# Design review: a nanobody against a Fido domain-containing protein

The target is a Fido domain-containing protein from Alkalihalophilus.

Target sequence: MQVKEYKPSSYNLDAYPILFELENHMRDTIFLNKKYYDPKDIPHVMTFSMLYLQLQKQYSKGNRAFSHLMLAFIEKSLPIRNKVCHMEEITEDEFDTLELCLKLVRIGIKNRDYKFNK

Starting nanobody, numbered sequentially along the chain: QVQLQESGGGLVQAGGSLRLSCAASGSFFSRLISGWYRQAPGKQRELVAVINNPQKAYADSVKGRFTISRDNAKNTVYLQMDSLRPEDTAVYYCNAERVLVPDYDYWGQGTQVTVSS

Modelled complex:
Amino acid sequence: MQVKEYKPSSYNLDAYPILFELENHMRDTIFLNKKYYDPKDIPHVMTFSMLYLQLQKQYSKGNRAFSHLMLAFIEKSLPIRNKVCHMEEITEDEFDTLELCLKLVRIGIKNRDYKFNK
Amino acid sequence: QVQLQESGGGLVQAGGSLRLSCAASGSFFSRLISGWYRQAPGKQRELVAVINNPQKAYADSVKGRFTISRDNAKNTVYLQMDSLRPEDTAVYYCNAERVLVPDYDYWGQGTQVTVSS
Repeated sequence: MQVKEYKPSSYNLDAYPILFELENHMRDTIFLNKKYYDPKDIPHVMTFSMLYLQLQKQYSKGNRAFSHLMLAFIEKSLPIRNKVCHMEEITEDEFDTLELCLKLVRIGIKNRDYKFNK
Repeated sequence: QVQLQESGGGLVQAGGSLRLSCAASGSFFSRLISGWYRQAPGKQRELVAVINNPQKAYADSVKGRFTISRDNAKNTVYLQMDSLRPEDTAVYYCNAERVLVPDYDYWGQGTQVTVSS
């Protein structure tokens, strides 16, 4: 007796560690400087989209921990993350967008860490 | 596994144009994020532009003046630099990498771009 096997695409498989790291960088950045957030406005659990909206809110208040470019690519990643979370197959272009997003975020964090160590 | 060779640098007057090329060896190049970085004397290496398939991103300082492009058939990434300014003077480095695999982080040796007033 054979049972039908289902296999996720390699793009969906590889997207999870990218999204995992990205969400943790977003979360860490939100709490980096309490000048830019009110604890009463922070939900107990934040989804990817809630993390993005909080980062946008902090950016409008003058927080530049993430640049406008980094936030733009986080925004592009929202619908792709939703597809991954709903077990929808993502395309190569969608995966490449996530990968570029993480690269840009890593660059921004490295530049921020360099300034702190000067 | 992947080797990168920049070309196209040189001396140019402000307002001029240059096109940098980064030729790559290896069958994996088309699956890497490609980018251009630059380092001016006394400064840290900074991102100029990146490309991954149809998505492109630019540093604010070059947006609207520089264009990154990629020809997978030729294993080559380009940086078209227009409206050059003296502040663009730097060594320009080609980079190719994958974010999940640290060993796939490749750099060229750089090409000098000098923009005179």

Structures and binding effects alike are outputs of a prediction model; none has been measured in a laboratory.

## 1. I33Y + N95Y

If I had to sum up I33Y + N95Y in a word, it'd be worse, by a large predicted margin. The incumbent, here the starting nanobody, stays. In it, I33 in CDR1 lies against target E99, L100 and K103, while N95 in CDR3 hydrogen-bonds to target K103. The model can't place the double mutant reliably, so the fate of those contacts is unknown. Tyrosine is larger than either original residue, and crowding is a plausible cause, though the pair can't be separated here.

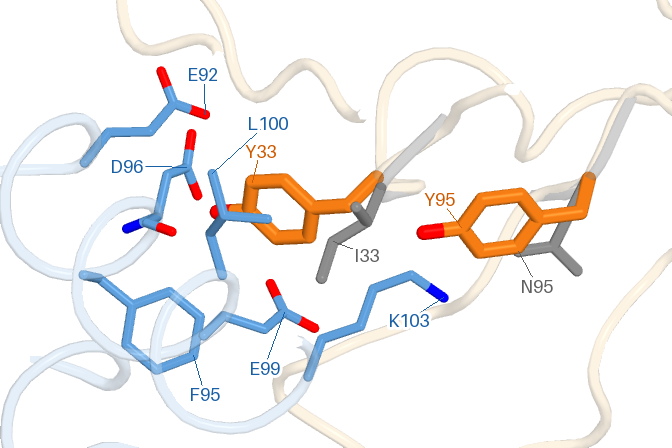
I33Y and N95Y laid onto the earlier pose, near target E99, L100 and K103, with old side chains gray, new ones orange and target residues blue. Here and below, any dashes link polar atoms that lie close in one sampled model; only those that persist from model to model count as bonds in the text.

## 2. N52D + E97K + R98S

Following N52D + E97K + R98S, the binder–target complex shows strongly impaired predicted binding, and the incumbent stays. Its N52, in CDR2, hydrogen-bonds to the backbone of target D96 and touches L100. In CDR3, E97 forms a salt bridge with target K103, and R98 forms one with target E99. The mutant has no dependable pose. Charge offers a likely reason: D52 brings a negative charge near target D96, K97 faces a lysine, and S98 can't form a salt bridge. Which matters most is unresolved.

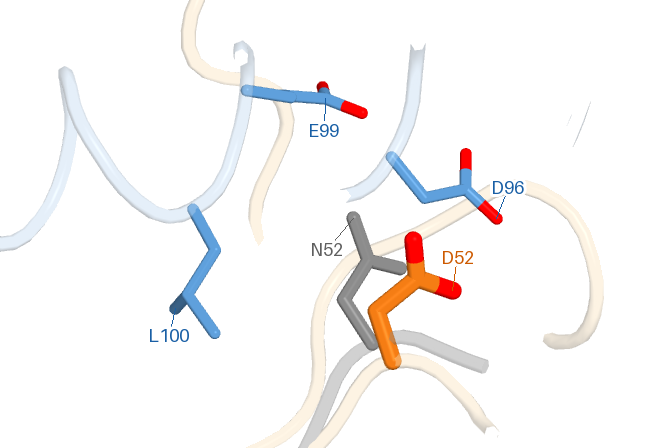
N52D laid onto the earlier pose, beside target D96, E99 and L100.

## 3. E97Q

Consequence of E97Q: preserved binding, as predicted. With no gain to carry forward, the incumbent keeps E97. This CDR3 residue contacts target K103 and pairs with it through a salt bridge. In the mutant, Q97 still touches K103 but holds it by a hydrogen bond. Glutamine is similar in size to glutamate and remains polar, which probably explains why losing the charge costs so little here.

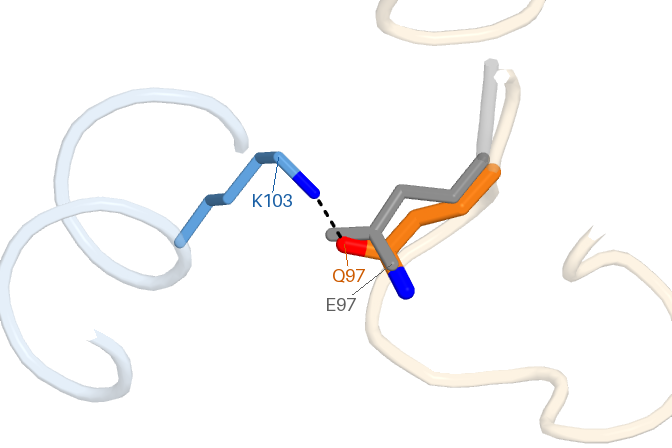
E97Q in CDR3, facing target K103.

## 4. N95Y

If I had to sum up N95Y in a word, it'd be worse: a plain predicted loss, so N95 stays in the incumbent. This substitution was half of the first mutant and is now isolated. N95 in CDR3 hydrogen-bonds to target K103; with tyrosine there, the modelled interface is no longer reliable. Tyrosine is also polar, so its much larger size is the likelier problem. The first mutant's steeper decline leaves room for a further cost from I33Y, without proving one.

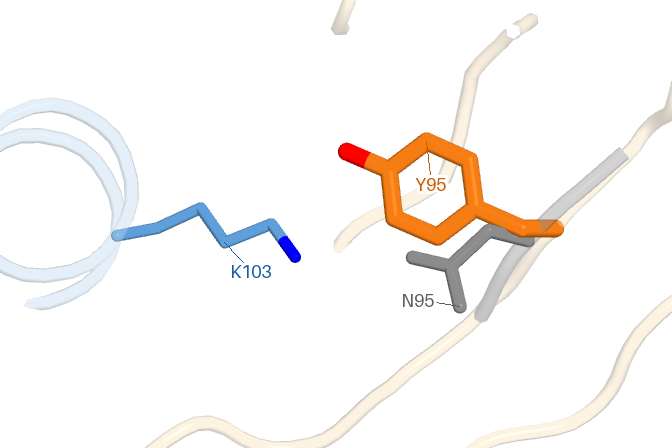
N95Y in CDR3, near target K103.

## 5. N95L + L100E

Following N95L + L100E, the binder–target complex shows severely impaired predicted binding. The incumbent is retained. Its N95 hydrogen-bonds to target K103, and its L100, further along CDR3, sits against target P17 and I18. No trustworthy arrangement emerges for the mutant. Leucine's side chain can't replace asparagine's hydrogen bond, and glutamate puts a charge where a greasy side chain met greasy neighbors. Both changes look unfavorable, but their shares can't be divided.

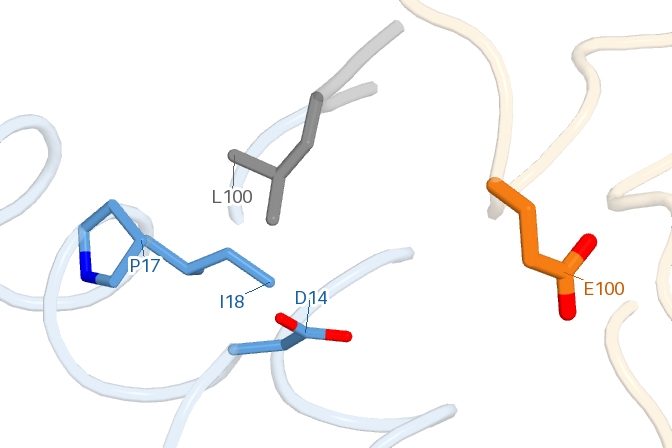
L100E laid onto the earlier pose, beside target D14, P17 and I18.

## 6. N53D + L100N

Consequence of N53D + L100N: weakened binding, a plain loss by prediction. Neither substitution enters the incumbent. N53 in CDR2 makes only marginal contact with target D93 and D96, whereas L100 in CDR3 rests on target P17 and I18. The mutant's interface can't be modelled with confidence. Aspartate adds negative charge near two target aspartates, and asparagine is a poor substitute for leucine on a nonpolar patch; either could contribute.

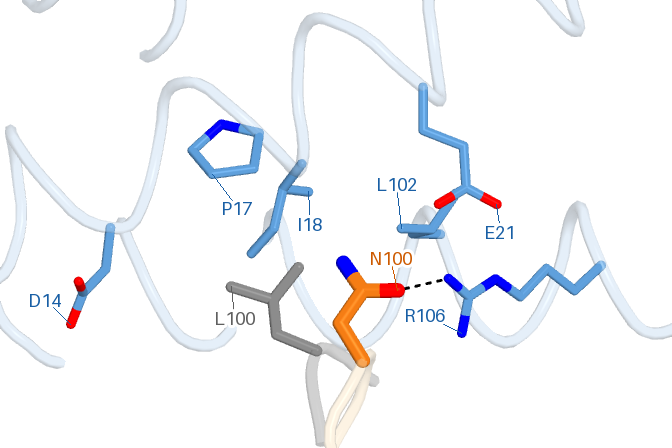
L100N in CDR3, near target P17, I18 and L102.

## 7. N52Y + A57F + L100I

If I had to sum up N52Y + A57F + L100I in a word, it'd be worse, and the predicted drop is large. The incumbent is unchanged. N52 hydrogen-bonds to the backbone of target D96. A57, also in CDR2, sits among target L69, F73 and L104, and L100 covers P17 and I18. The model finds no secure pose for the mutant. Two much larger CDR2 side chains may crowd the interface. L100I is the mildest change chemically, but it isn't tested alone.

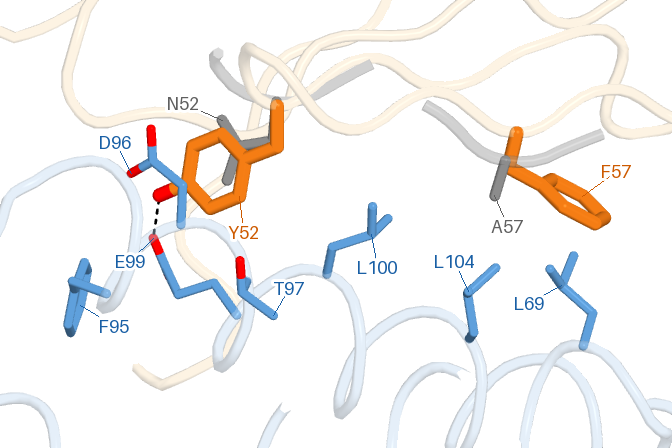
N52Y and A57F in CDR2, around target L69, D96, L100 and L104.

## 8. A57V + R98K + V99N

Following A57V + R98K + V99N, the binder–target complex shows much impaired binding in the model's ranking. The incumbent stands. Its A57 nestles against target L69, F73 and L104; its R98 forms a salt bridge with target E99. V99, in CDR3, contacts target I18, E99, L102 and K103, with backbone hydrogen bonds to E99 and R106. None of this can be traced confidently in the mutant. R98K keeps the positive charge, so V99N, which puts a polar side chain beside I18 and L102, is a stronger suspect, though not an isolated one.

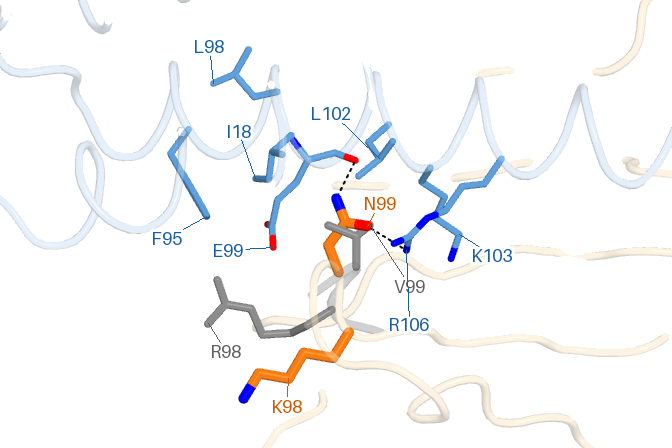
V99N and R98K in CDR3, near target I18, E99, L102 and R106.

## 9. N52I + Y58F + R98I

Consequence of N52I + Y58F + R98I: weakened binding, a plain predicted decline. The incumbent keeps all three original residues. N52 hydrogen-bonds to the backbone of target D96, and R98 forms a salt bridge with target E99; Y58 in CDR2 only grazes target L69. The mutant's pose is uncertain. Isoleucine can supply neither the side-chain hydrogen bond at 52 nor the charge at 98, a reasonable explanation that still leaves the individual costs unknown.

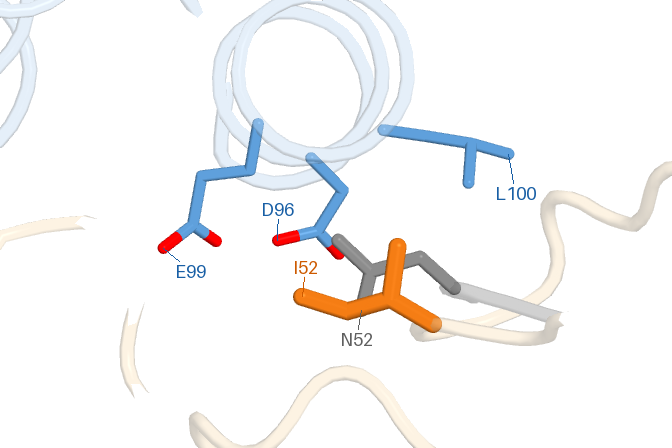
N52I in CDR2, beside target D96, E99 and L100.

## 10. E97Q + R98D

If I had to sum up E97Q + R98D in a word, it'd be worse, with a large predicted loss. The incumbent holds. E97 and R98, neighbors in CDR3, form salt bridges with target K103 and E99 respectively. The mutant yields no credible interface. E97Q alone was predicted neutral, so suspicion falls on R98D, or on the two together. Aspartate at 98 would set a negative charge against the negative E99, likely turning attraction into repulsion.

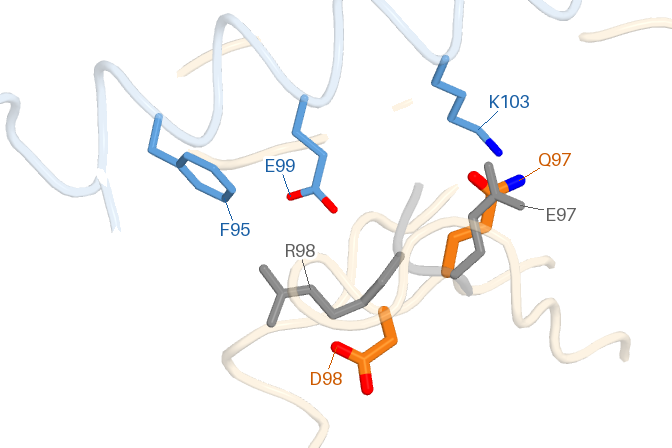
E97Q and R98D laid onto the earlier pose, near target K103 and E99.

## 11. N53G

Following N53G, the binder–target complex shows greatly improved predicted binding, and this mutant becomes the incumbent. N53 barely met target D93 and D96; G53 only grazes D96. The clearer changes are in its CDR2 neighbors: N52 gains a hydrogen bond to target E99 but loses contact with L100, while Q55 reaches D96 and hydrogen-bonds to T97. V99 gives up its backbone hydrogen bond to E99. Glycine's small size and flexibility may let the loop settle better, though the contacts don't fully account for so large a gain.

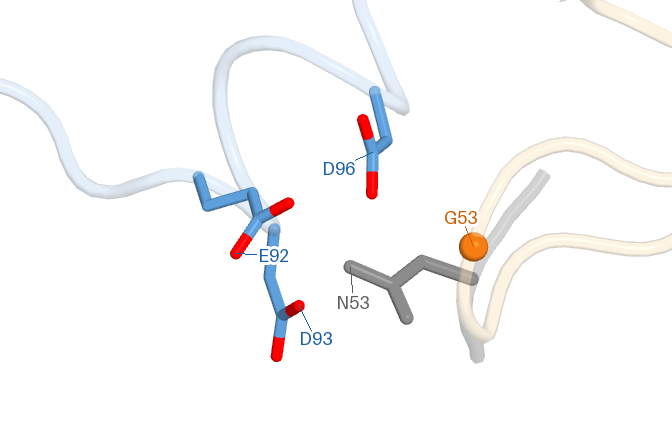
N53G in CDR2, near target D93 and D96.

## 12. Q55V + V99I

Consequence of Q55V + V99I: strengthened binding, a plain predicted gain. Both substitutions carry forward. Q55 in CDR2 touched target D96 and T97 and hydrogen-bonded to T97; V55 loses that bond but adds contact with F73 and L100. In CDR3, I99 keeps E99, L102, K103 and the backbone hydrogen bond to R106, gains contact with R106 and lets go of I18. Nearby, I33 loses L100. More nonpolar surface against a partly greasy site probably helps, but the two contributions remain unseparated.

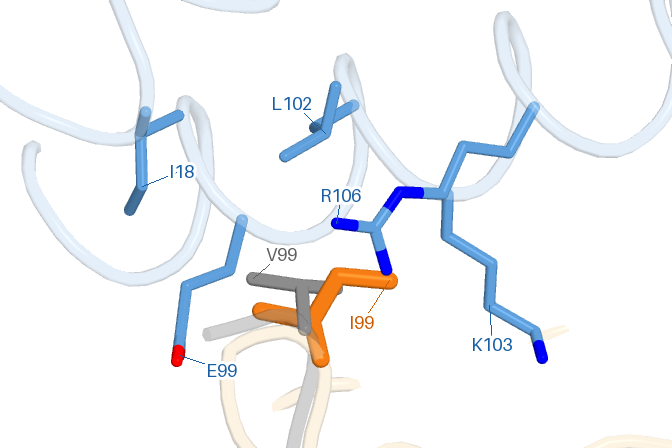
V99I in CDR3, near target I18, E99, L102 and R106.

## 13. I33V + V50Y + D103E

If I had to sum up I33V + V50Y + D103E in a word, it'd be better, plainly so in the predictions. The mutant is the new incumbent. V33 in CDR1 keeps target K103 but drops E99. Y50 in CDR2 keeps K103 and trades L100 for I107. Position 103 in CDR3 has no steady target contact before or after. Elsewhere, framework Q44 meets target K115, A57 meets L100, and E97 adds a salt bridge with R106, while I99 loses contact with R106. Tyrosine's larger aromatic surface may help at 50, but credit belongs to the set.

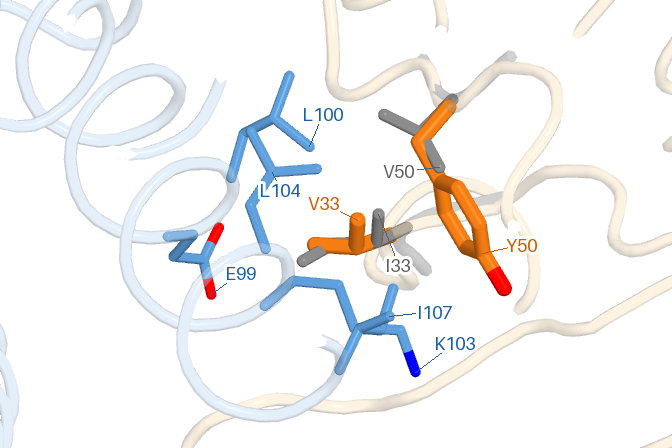
V50Y and I33V, around target L100, K103 and I107.

## 14. I99T + L100F

Following I99T + L100F, the binder–target complex shows sharply impaired predicted binding. The incumbent keeps I99 and L100. T99 retains target E99, now with a hydrogen bond, but loses I18, L102, K103 and the backbone hydrogen bond to R106. F100 holds P17 and I18, gains L102 and R106, and loses D14. E97's salt bridge with R106 also disappears. Threonine's smaller, more polar side chain likely suits this patch less well, and phenylalanine's new contacts don't compensate.

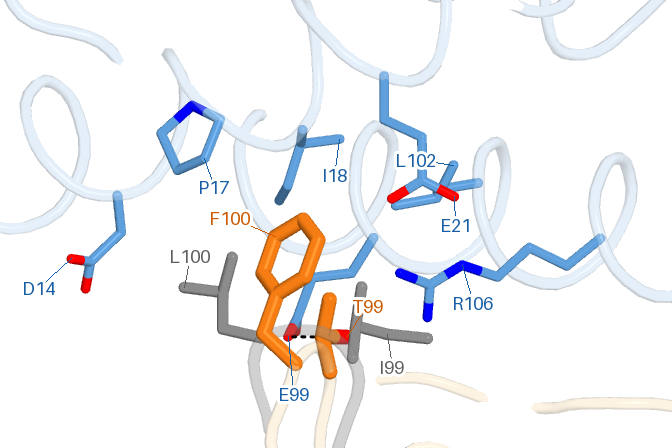
I99T and L100F in CDR3, near target P17, I18, E99 and R106.

## 15. N52S + G53I + I99S

Consequence of N52S + G53I + I99S: weakened binding, with a large predicted penalty. The incumbent remains. In it, N52 hydrogen-bonds to target E99 and the backbone of D96, G53 skims D96, and I99 covers I18, E99, L102 and K103. The mutant has no convincing pose. Serine at 99 removes most of a nonpolar side chain, a probable liability, while isoleucine reverses the small size gained at 53. The three effects can't be untangled.

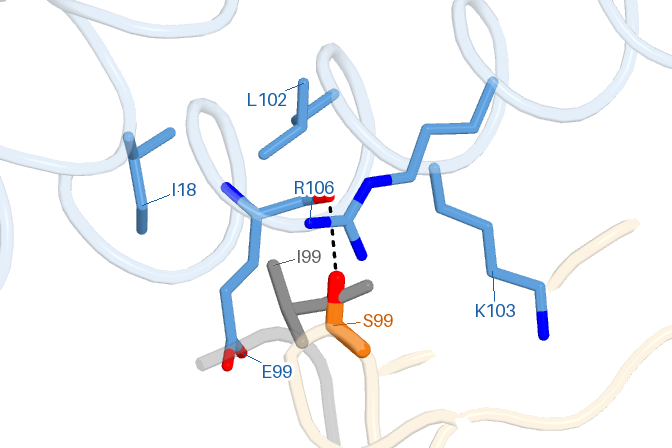
I99S in CDR3, beside target I18, E99, L102 and K103.

## 16. A57M

If I had to sum up A57M in a word, it'd be worse, a plain loss in the predictions. A57 therefore stays in the incumbent. This CDR2 residue touches target L69, F73, L100 and L104. M57 holds all but L100, and framework Q44 loses target K115. Methionine is also nonpolar, so polarity isn't the issue; its extra bulk probably fits less well than alanine.

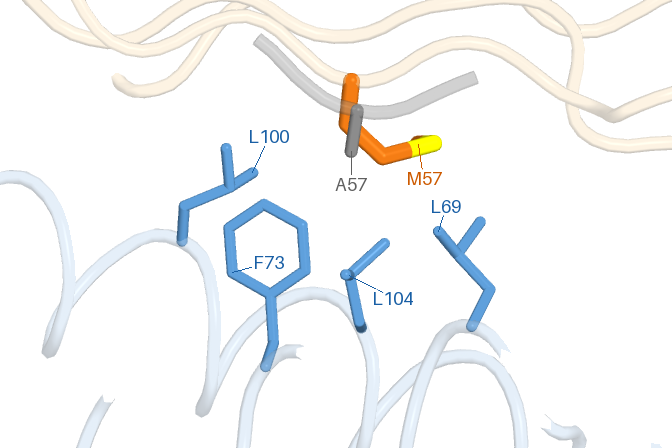
A57M in CDR2, among target L69, F73, L100 and L104.

## 17. I99N

Following I99N, the binder–target complex shows heavily impaired predicted binding, so I99 is kept. Here position 99 is tested alone. I99 lies against target I18, E99, L102 and K103, with a backbone hydrogen bond to R106; N99 merely brushes E99. Y50 gains L100, and D105 gains salt bridges with target K103 and K110, yet P54 loses D93, A57 loses L104 and L100 loses D14. Asparagine's polarity is a likely poor match for I18 and L102, and the new salt bridges don't rescue the prediction.

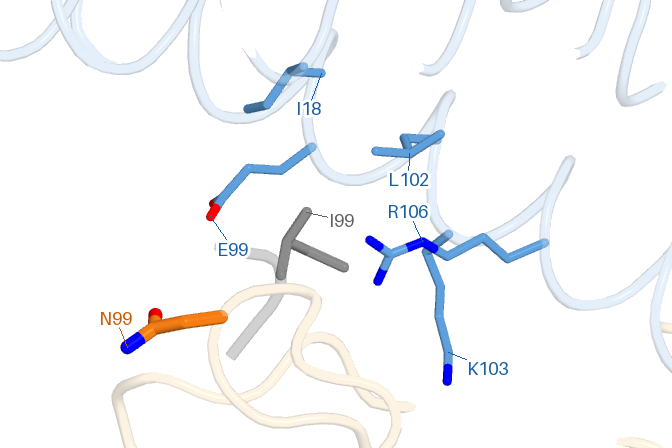
I99N in CDR3, near target I18, E99, L102 and R106.

The overall best is the incumbent from mutant 13, predicted to bind far better than the starting nanobody.

Final sequence: QVQLQESGGGLVQAGGSLRLSCAASGSFFSRLVSGWYRQAPGKQRELVAYINGPVKAYADSVKGRFTISRDNAKNTVYLQMDSLRPEDTAVYYCNAERILVPEYDYWGQGTQVTVSS

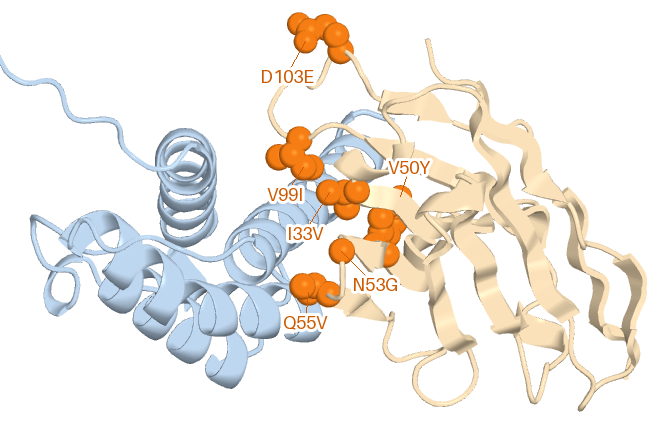
The whole final complex, target pale blue and binder pale orange, with side chains that differ from the start as orange spheres.

## What this target wants from a binder

The predictions favor a nonpolar CDR3 tip. Position 99 wants isoleucine against target I18 and L102; asparagine alone is heavily penalized, and threonine and serine fail in combinations. Keep leucine at 100 beside P17 and I18, though its replacements were never tested alone.

In CDR2, keep 57 small: alanine fits among L69, F73, L100 and L104, while methionine alone is worse. Glycine at 53 is the clearest single gain. Retain N52 for its hydrogen bonds to E99 and the D96 backbone, with the caution that its substitutions always came in company. Valine at 55 and tyrosine at 50 belong to improved sets, so their individual value is unproven.

Around the charged residues, keep N95 for K103 and avoid tyrosine there. Position 97 tolerates glutamine in the starting design, but glutamate also reaches R106 in the final one. A positive residue at 98 is a sensible match for E99, and aspartate is best avoided, although no substitution there was isolated.